A nanobody against an Imperialibacter blue copper domain protein

The target was a blue (type 1) copper domain-containing protein from an unclassified Imperialibacter.

Target sequence: MILLLTLAVLNSCSDEKKEPPPTAVGHESIGESIDPTQTDSALRNTDTYHTVVIRQMEFSPAELKVNKGDTIAWINQDITEHDITELNEEKWSSSKLPAGASWSMVVSEGADYYCSIHVVMKGKLIIE

Starting nanobody, numbered sequentially along the chain: QVQLVESGGGLVQAGGSLRLSCAVSGRNVRFNLMGWFRQAPGKEREFVATISGHGGPTLYADSVKGRFTISRDTAKNMVFLQMNSLKIEDTALYYCAVTGPGRAWDSTEPSQYDYWGQGTQVTVSS

The two are predicted to dock like this:
Amino acid sequence: MILLLTLAVLNSCSDEKKEPPPTAVGHESIGESIDPTQTDSALRNTDTYHTVVIRQMEFSPAELKVNKGDTIAWINQDITEHDITELNEEKWSSSKLPAGASWSMVVSEGADYYCSIHVVMKGKLIIE
Amino acid sequence: QVQLVESGGGLVQAGGSLRLSCAVSGRNVRFNLMGWFRQAPGKEREFVATISGHGGPTLYADSVKGRFTISRDTAKNMVFLQMNSLKIEDTALYYCAVTGPGRAWDSTEPSQYDYWGQGTQVTVSS
């Protein structure tokens, strides 16, 4: 029957106070987690930490719902270089990410973004 | 809070090998750029090796290329440095470091790294 894979983890804060970053700080699965290493838990999304995988010329997920202050990491699992660039005014950019490289950002606002090298690749951050 | 703890340093004869480990605590740096740096007495801290992403591209200082290998286990949030063919000149305090958000994948300057361990001593004797 269907075996549910529940484990994919397939990709601002602006403050004036000088606090150290927060501790940098979250089954249906009947039967068993035989081996926690069978899924790539390093890619799993959590409540405040999200991943976007770049593969096959796409951002996955293409739309991501986040809260202000969350961290997003993009992991380039394509064989070619990409970047992550804010679409409207290019307010931020990862610069080039060769195959295998990652880049992360703290979210301050919603944004449309794209790969400036492959301009048909689009993504969206939605603030909840 | 991001914290880094190095281990694996020690005394070794020239030509020998050591493997350094760095345990990283902190969720929001899991895929950030991680690196090893070193500081010999009387010298400035210098870049040794970096690794990006989920086992992604690596960079090495020319002085260690072909002898040292950086690797990481992102699921366990660990970084390693395999040091082979050690030379007396490799004697130094070795630091693990990780960038904060926003840093380029190829950052090799100490000032670009936001979080540092306390260091582990490697001493190579003749």

All structures here were computed, and every binding outcome is a prediction from a modelled interface rather than a measurement.

With asparagine in place of Ser52 in CDR2 and tyrosine in place of Arg103 in CDR3, the binder was predicted to bind far less tightly than the starting design, which remained the baseline. Ser52 had rested against the target's Ala101 and hydrogen bonded to the backbone of Ser102. Asparagine kept the contact but lost the bond, and the nanobody sat differently. Tyrosine, like the arginine, only grazed the target's Trp103, so the missing bond was the likelier cause.

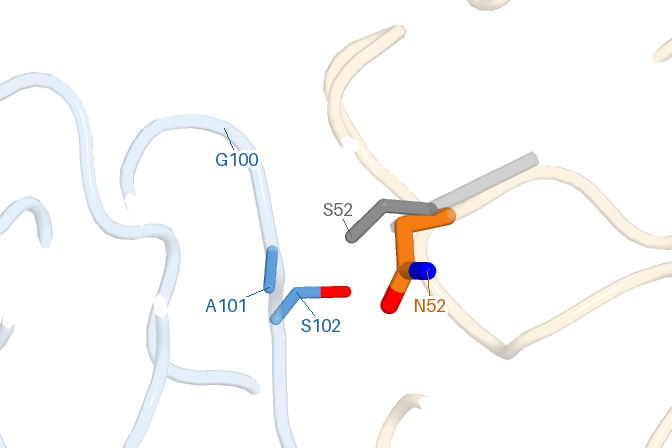
Asparagine in place of Ser52 near the target's Gly100, Ala101 and Ser102, with the old side chain gray, the new one orange and the target's residues blue. The close-ups each come from a single predicted structure, whose polar contacts are dashed; a bond that most other predictions lack is treated as absent in the text.

Following aspartate in place of Gly53 in CDR2 and isoleucine in place of Tyr115 in CDR3, the target was predicted to be bound far worse than by the baseline. No reliable binding orientation emerged. Tyr115 had made no consistent contact, whereas Gly53 lay alongside the target's strand from Gly100 to Ser102, where there may have been no room for a charged side chain.

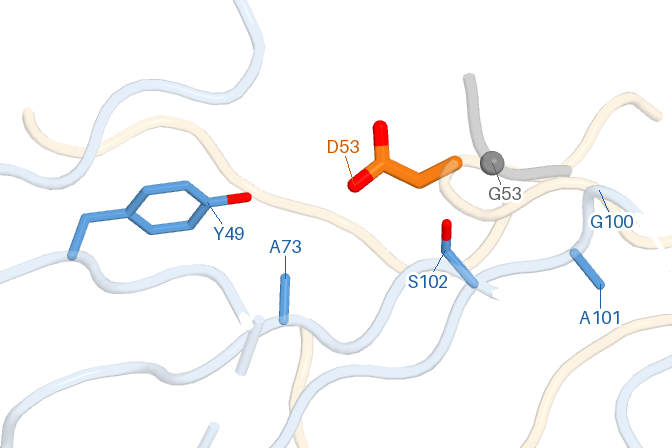
Aspartate in place of Gly53, overlaid on the baseline pose near the target's Gly100, Ala101 and Ser102.

The variant with glutamine in place of Gly53 and aspartate in place of Pro101 in CDR3 appeared a much weaker binder in the model, with no settled position on the target. Pro101 had lain against the target's Met105 and Val106, nonpolar partners that offer a carboxylate little. Either that mismatch or crowding at binder position 53 could have been responsible.

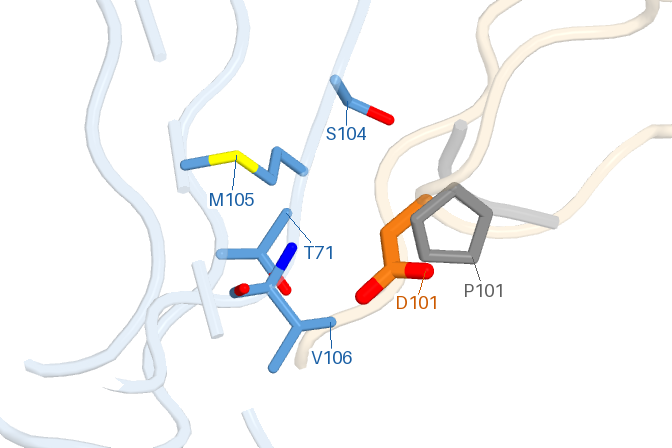
Aspartate in place of Pro101, overlaid on the baseline pose near the target's Ser104, Met105 and Val106.

Tryptophan in place of Gly26 in CDR1, together with serine in place of Gly102 in CDR3, was expected to lower affinity sharply. The variant could not be placed with confidence. Gly26 had no regular partner, but the backbone of Gly102 had hydrogen bonded to the target's Trp103 and to the backbone of Ser104. Such a close approach may depend on glycine's small size and flexibility, although the tryptophan could also have disturbed its own loop.

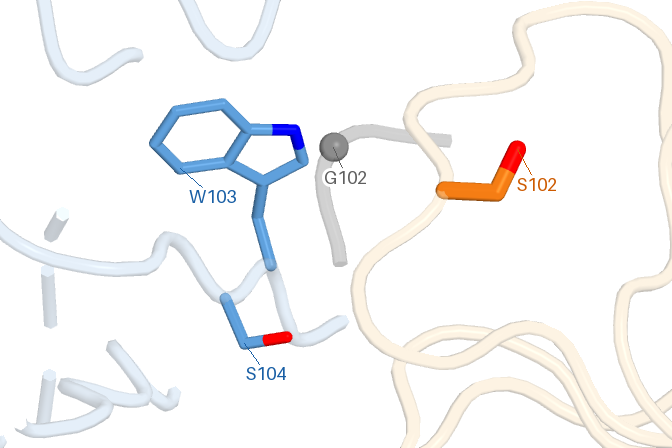
Serine in place of Gly102, overlaid on the baseline pose beside the target's Trp103 and Ser104.

With arginine in place of Gly53 and glycine in place of Pro57, both in CDR2, the binder was predicted to hold the target far less tightly, and its placement was uncertain. Pro57 had covered the target's Gly100 and Ala101, and glycine would remove both that nonpolar surface and the ring's restraint on the loop. Acidic, neutral and basic replacements of Gly53 had now all accompanied large losses, suggesting a problem of space more than charge.

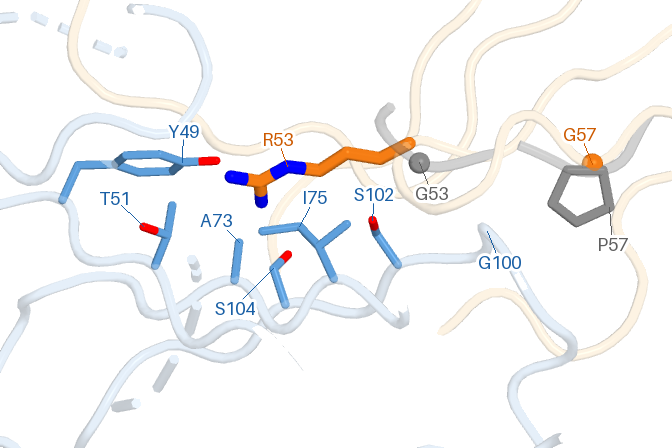
Glycine in place of Pro57 and arginine in place of Gly53, overlaid on the baseline pose near the target's Tyr49, Ile75, Gly100 and Ser102.

Following isoleucine in place of Arg103 and glycine in place of Asp106, both in CDR3, the target was predicted to be bound better, and this variant became the baseline. The changed residues' own contacts did not explain it: isoleucine still only brushed the target's Trp103, and binder position 106 had no lasting contact before or after. The nanobody shifted, however. The backbones of its Phe31 and Gly53 gained hydrogen bonds to the target's Ser102, and its Pro57 reached the target's Pro98.

In exchange, the binder's Arg30 lost its bond to the backbone of the target's Ala42 and most of its contact with Tyr49, while the binder's Phe31 left Ala42. Perhaps the altered CDR3 let the nanobody seat more closely along the strand, but neither change could be credited alone.

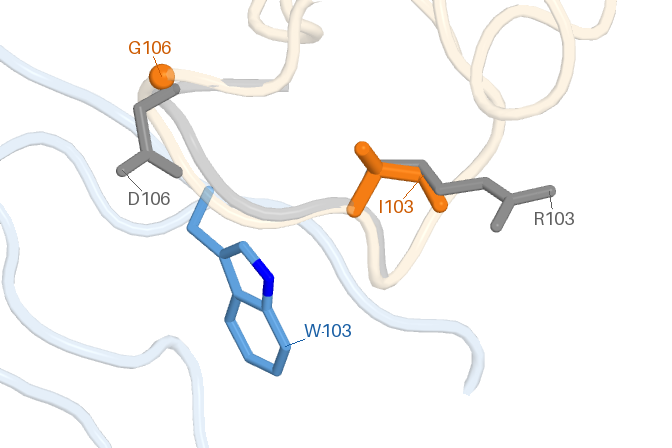
Isoleucine in place of Arg103 and glycine in place of Asp106, with the target's Trp103 and the old binder overlaid on the new pose.

The variant with methionine in place of both Ser52 and His54 in CDR2 was modelled as a much weaker binder than this new baseline. Ser52 had been bonding to both the backbone and the side chain of the target's Ser102. Methionine touched Ala101 and Ser102 but had no hydroxyl to make those bonds. Binder position 54 traded the target's Ile75 for Thr39, and as the nanobody shifted, its Gly53 also lost the bond to Ser102. Greasy contact was apparently a poor substitute for this polar network.

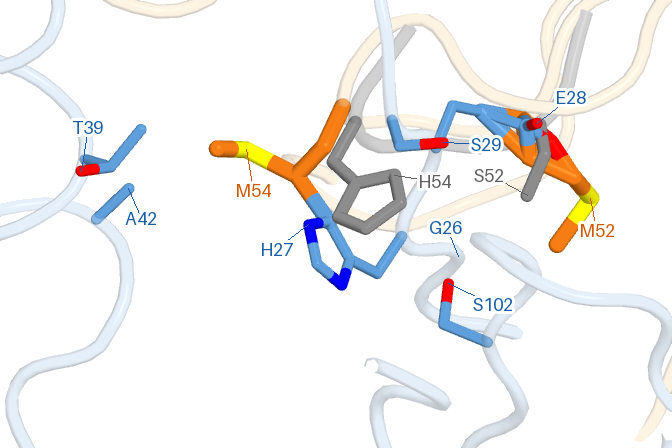
Methionine in place of His54 and Ser52 near the target's Thr39, Ala42 and Ser102, with the old binder overlaid on the new pose.

Isoleucine in place of His54, with tyrosine in place of Ile103, was expected to reduce affinity greatly. The new isoleucine lay against the target's Ile75 as histidine had, and tyrosine made the same marginal contact with the target's Trp103. The nanobody adopted another orientation, but these local contacts did not account for the loss.

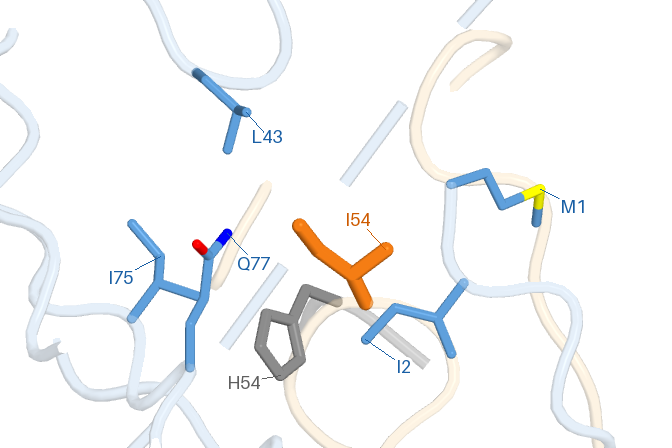
Isoleucine in place of His54 near the target's Leu43, Ile75 and Gln77, with the old binder overlaid on the new pose.

With lysine in place of Arg27 and glutamate in place of Arg30, both in CDR1, the binder was predicted to bind less tightly, a plain but smaller loss. Arg27 had leaned on the target's Leu43, whereas lysine found no consistent partner. In a changed pose, glutamate exchanged the arginine's light contact with the target's Tyr49 for an equally light one with Arg44. The opposite charges formed no salt bridge, so little seemed to offset the lost Leu43 contact.

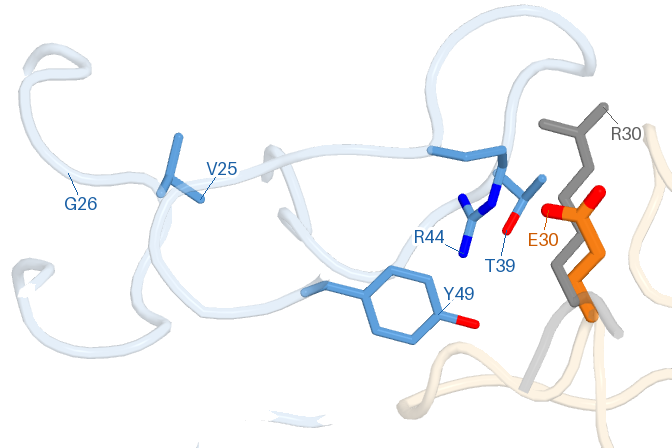
Glutamate in place of Arg30 near the target's Thr39, Arg44 and Tyr49.

Following methionine in place of Phe31 in CDR1 and leucine in place of Ile103, the target was predicted to be bound far worse, with no dependable model of the complex. Phe31 had spread its ring over the target's Thr51, Ala73 and Ile75 while its backbone bonded to Ser102. A narrow, flexible methionine probably covered that patch less well, though leucine's effect on CDR3 could not be excluded.

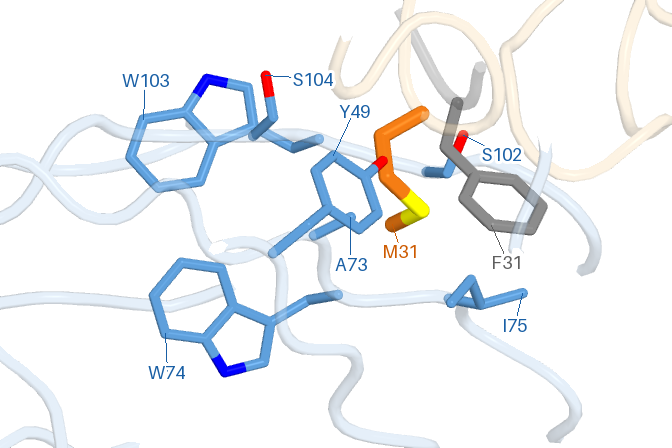
Methionine in place of Phe31, overlaid on the baseline pose near the target's Tyr49, Ala73, Ile75 and Ser102.

The variant with valine in place of Pro101 and arginine in place of Ala104, both in CDR3, came out of the modelling as a weaker binder. Valine kept proline's contacts with the target's Met105 and Val106 and added Ser104. Where alanine had skimmed the target's Ser94, Ser95 and Trp103, arginine lay against Ser94 and bonded to the backbone of Ser93. The pose shifted, and the binder's Gly102 regained its bond to Trp103. These added contacts did not explain the decline, though losing proline's rigidity might.

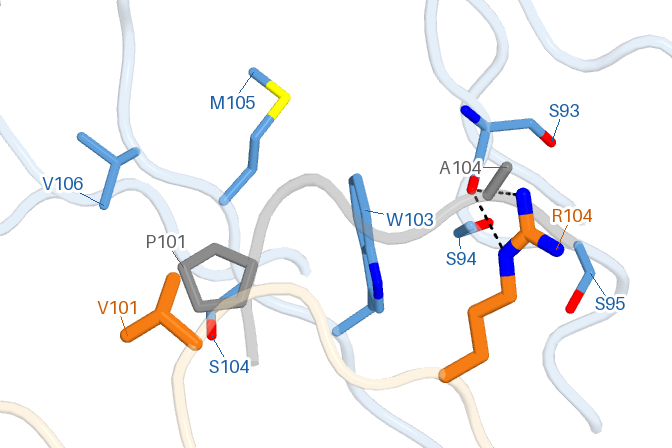
Valine in place of Pro101 and arginine in place of Ala104, near the target's Ser93, Ser94, Ser104, Met105 and Val106.

Isoleucine in place of Arg30, together with serine in place of His54, was expected to raise affinity, and both were carried forward into a new baseline. The nanobody took up a different pose, in which Ile30 just reached the target's Ala42 instead of Tyr49. Serine gave up histidine's contact with the target's Ile75 and hydrogen bonded to the backbones of Gly100 and Ser102, with further bonds to Ser102 through its own backbone and the target's hydroxyl. A short polar side chain seemed well matched to the exposed edge of this strand. That made serine the more plausible contributor, though it was not tested alone.

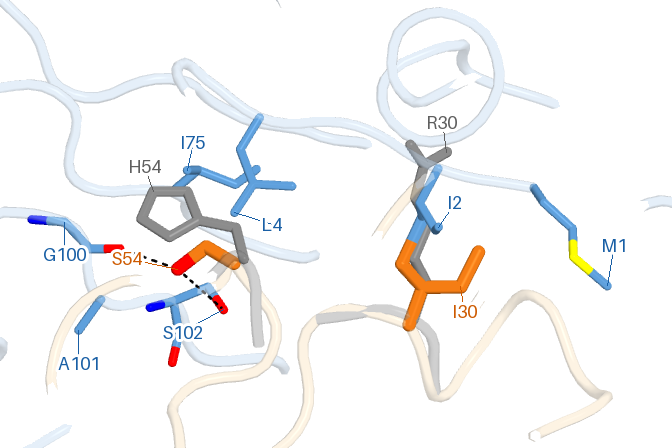
Serine in place of His54 and isoleucine in place of Arg30, with the target's Ile75, Gly100, Ala101 and Ser102 and the old binder overlaid on the new pose.

With leucine in place of Asn32 in CDR1 and aspartate in place of Gly102, the binder was predicted to bind far less tightly, and no convincing orientation was found. Both original residues had bonded to the target's Ser104, Gly102 backbone to backbone. Leucine cannot replace an amide's hydrogen bond, and aspartate, like serine earlier, may have obstructed the pairing of the backbones.

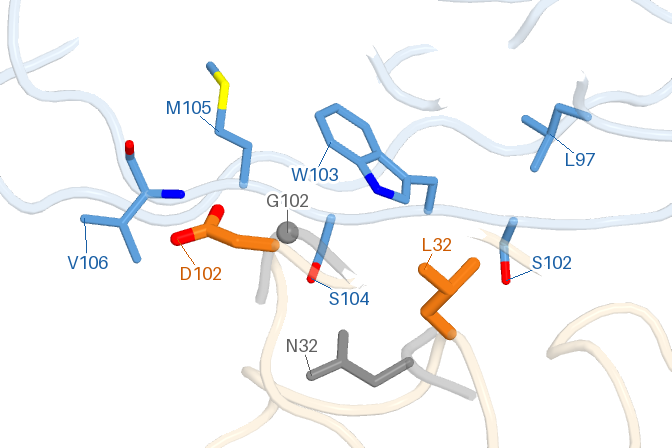
Leucine in place of Asn32 and aspartate in place of Gly102, overlaid on the baseline pose near the target's Trp103, Ser104 and Met105.

Following leucine in place of both Ser52 and Ile103, the target was predicted to be bound far worse, without a well-defined complex. Ile103 had only grazed the target's Trp103, whereas Ser52 had touched Ala101 and bonded to Ser102. Leucine at binder position 52 added bulk and removed the hydroxyl, which probably mattered more.

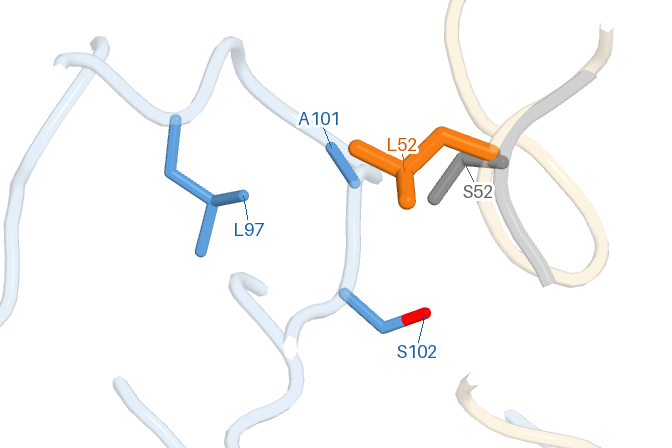
Leucine in place of Ser52, overlaid on the baseline pose near the target's Leu97, Ala101 and Ser102.

The variant with proline in place of Ile30 and valine in place of Pro57 was modelled as a far weaker binder, and its position was unresolved. Ile30 had had little contact with the target's Ala42, but proline could have distorted the backbone next to the binder's Phe31. Pro57 had fitted against the target's Pro98, Gly100 and Ala101, and valine, although nonpolar, might not have preserved that fit or the shape of the loop.

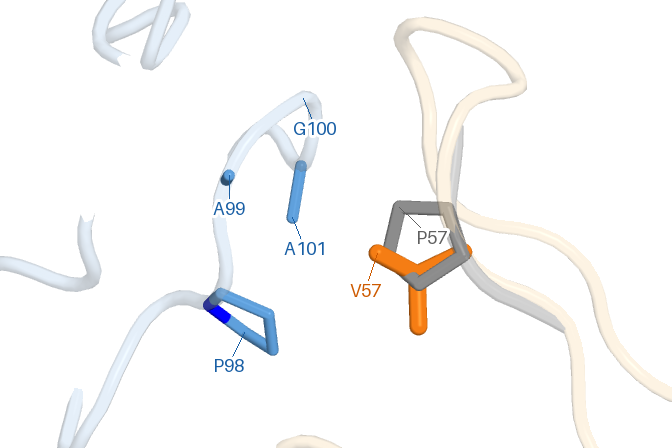
Valine in place of Pro57, overlaid on the baseline pose near the target's Pro98, Ala99, Gly100 and Ala101.

Arginine in place of Ser52, with alanine in place of Ser54, was expected to lower affinity steeply, and the variant could not be docked reliably. These changes removed both hydroxyls that had bonded to the target's Gly100 and Ser102, and arginine was probably too long for so close an approach.

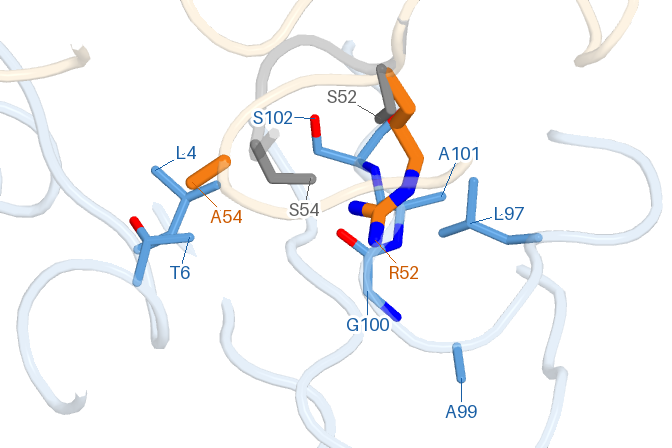
Arginine in place of Ser52 and alanine in place of Ser54, overlaid on the baseline pose near the target's Leu97, Gly100, Ala101 and Ser102.

The best design overall therefore carried isoleucine in place of Arg30, serine in place of His54, isoleucine in place of Arg103 and glycine in place of Asp106. It was predicted to bind far better than the start, with a confidently modelled interface.

Final sequence: QVQLVESGGGLVQAGGSLRLSCAVSGRNVIFNLMGWFRQAPGKEREFVATISGSGGPTLYADSVKGRFTISRDTAKNMVFLQMNSLKIEDTALYYCAVTGPGIAWGSTEPSQYDYWGQGTQVTVSS

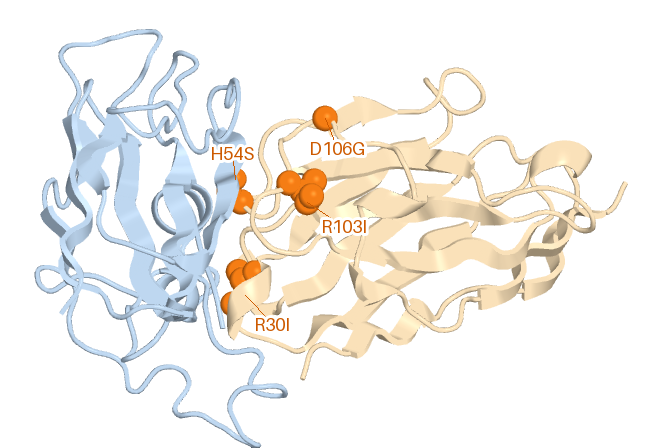
The whole final complex, with the target pale blue, the binder pale orange and the side chains that differ from the start as orange spheres.

The predictions favored a binder that follows the target's strand from Gly100 to Val106 with small, hydrogen-bonding residues. The binder's Ser52 and Ser54 engaged the target's Ser102, with Ser54 also reaching Gly100, while its Asn32 and Gly102 held the target's Ser104. Nonpolar rings flanked these bonds: the binder's Phe31 on the target's Ala42, Leu43, Ala73 and Ile75, its Pro57 and Trp105 on Pro98, and its Pro101 on Met105 and Val106. The binder's Arg27 bonded to the backbones of the target's Ser41 and Arg44 and, with Asn28, lay against Tyr49.

Since every change came paired with another, the preferences at single positions remain inferences. The predictions argued against larger residues at binder position 52, any side chain at 53 or 102, nonpolar residues at 32 or 54, and replacing Phe31, Pro57 or Pro101. They favored isoleucine over tyrosine or leucine at binder position 103, alongside glycine at 106, for reasons the direct contacts did not reveal.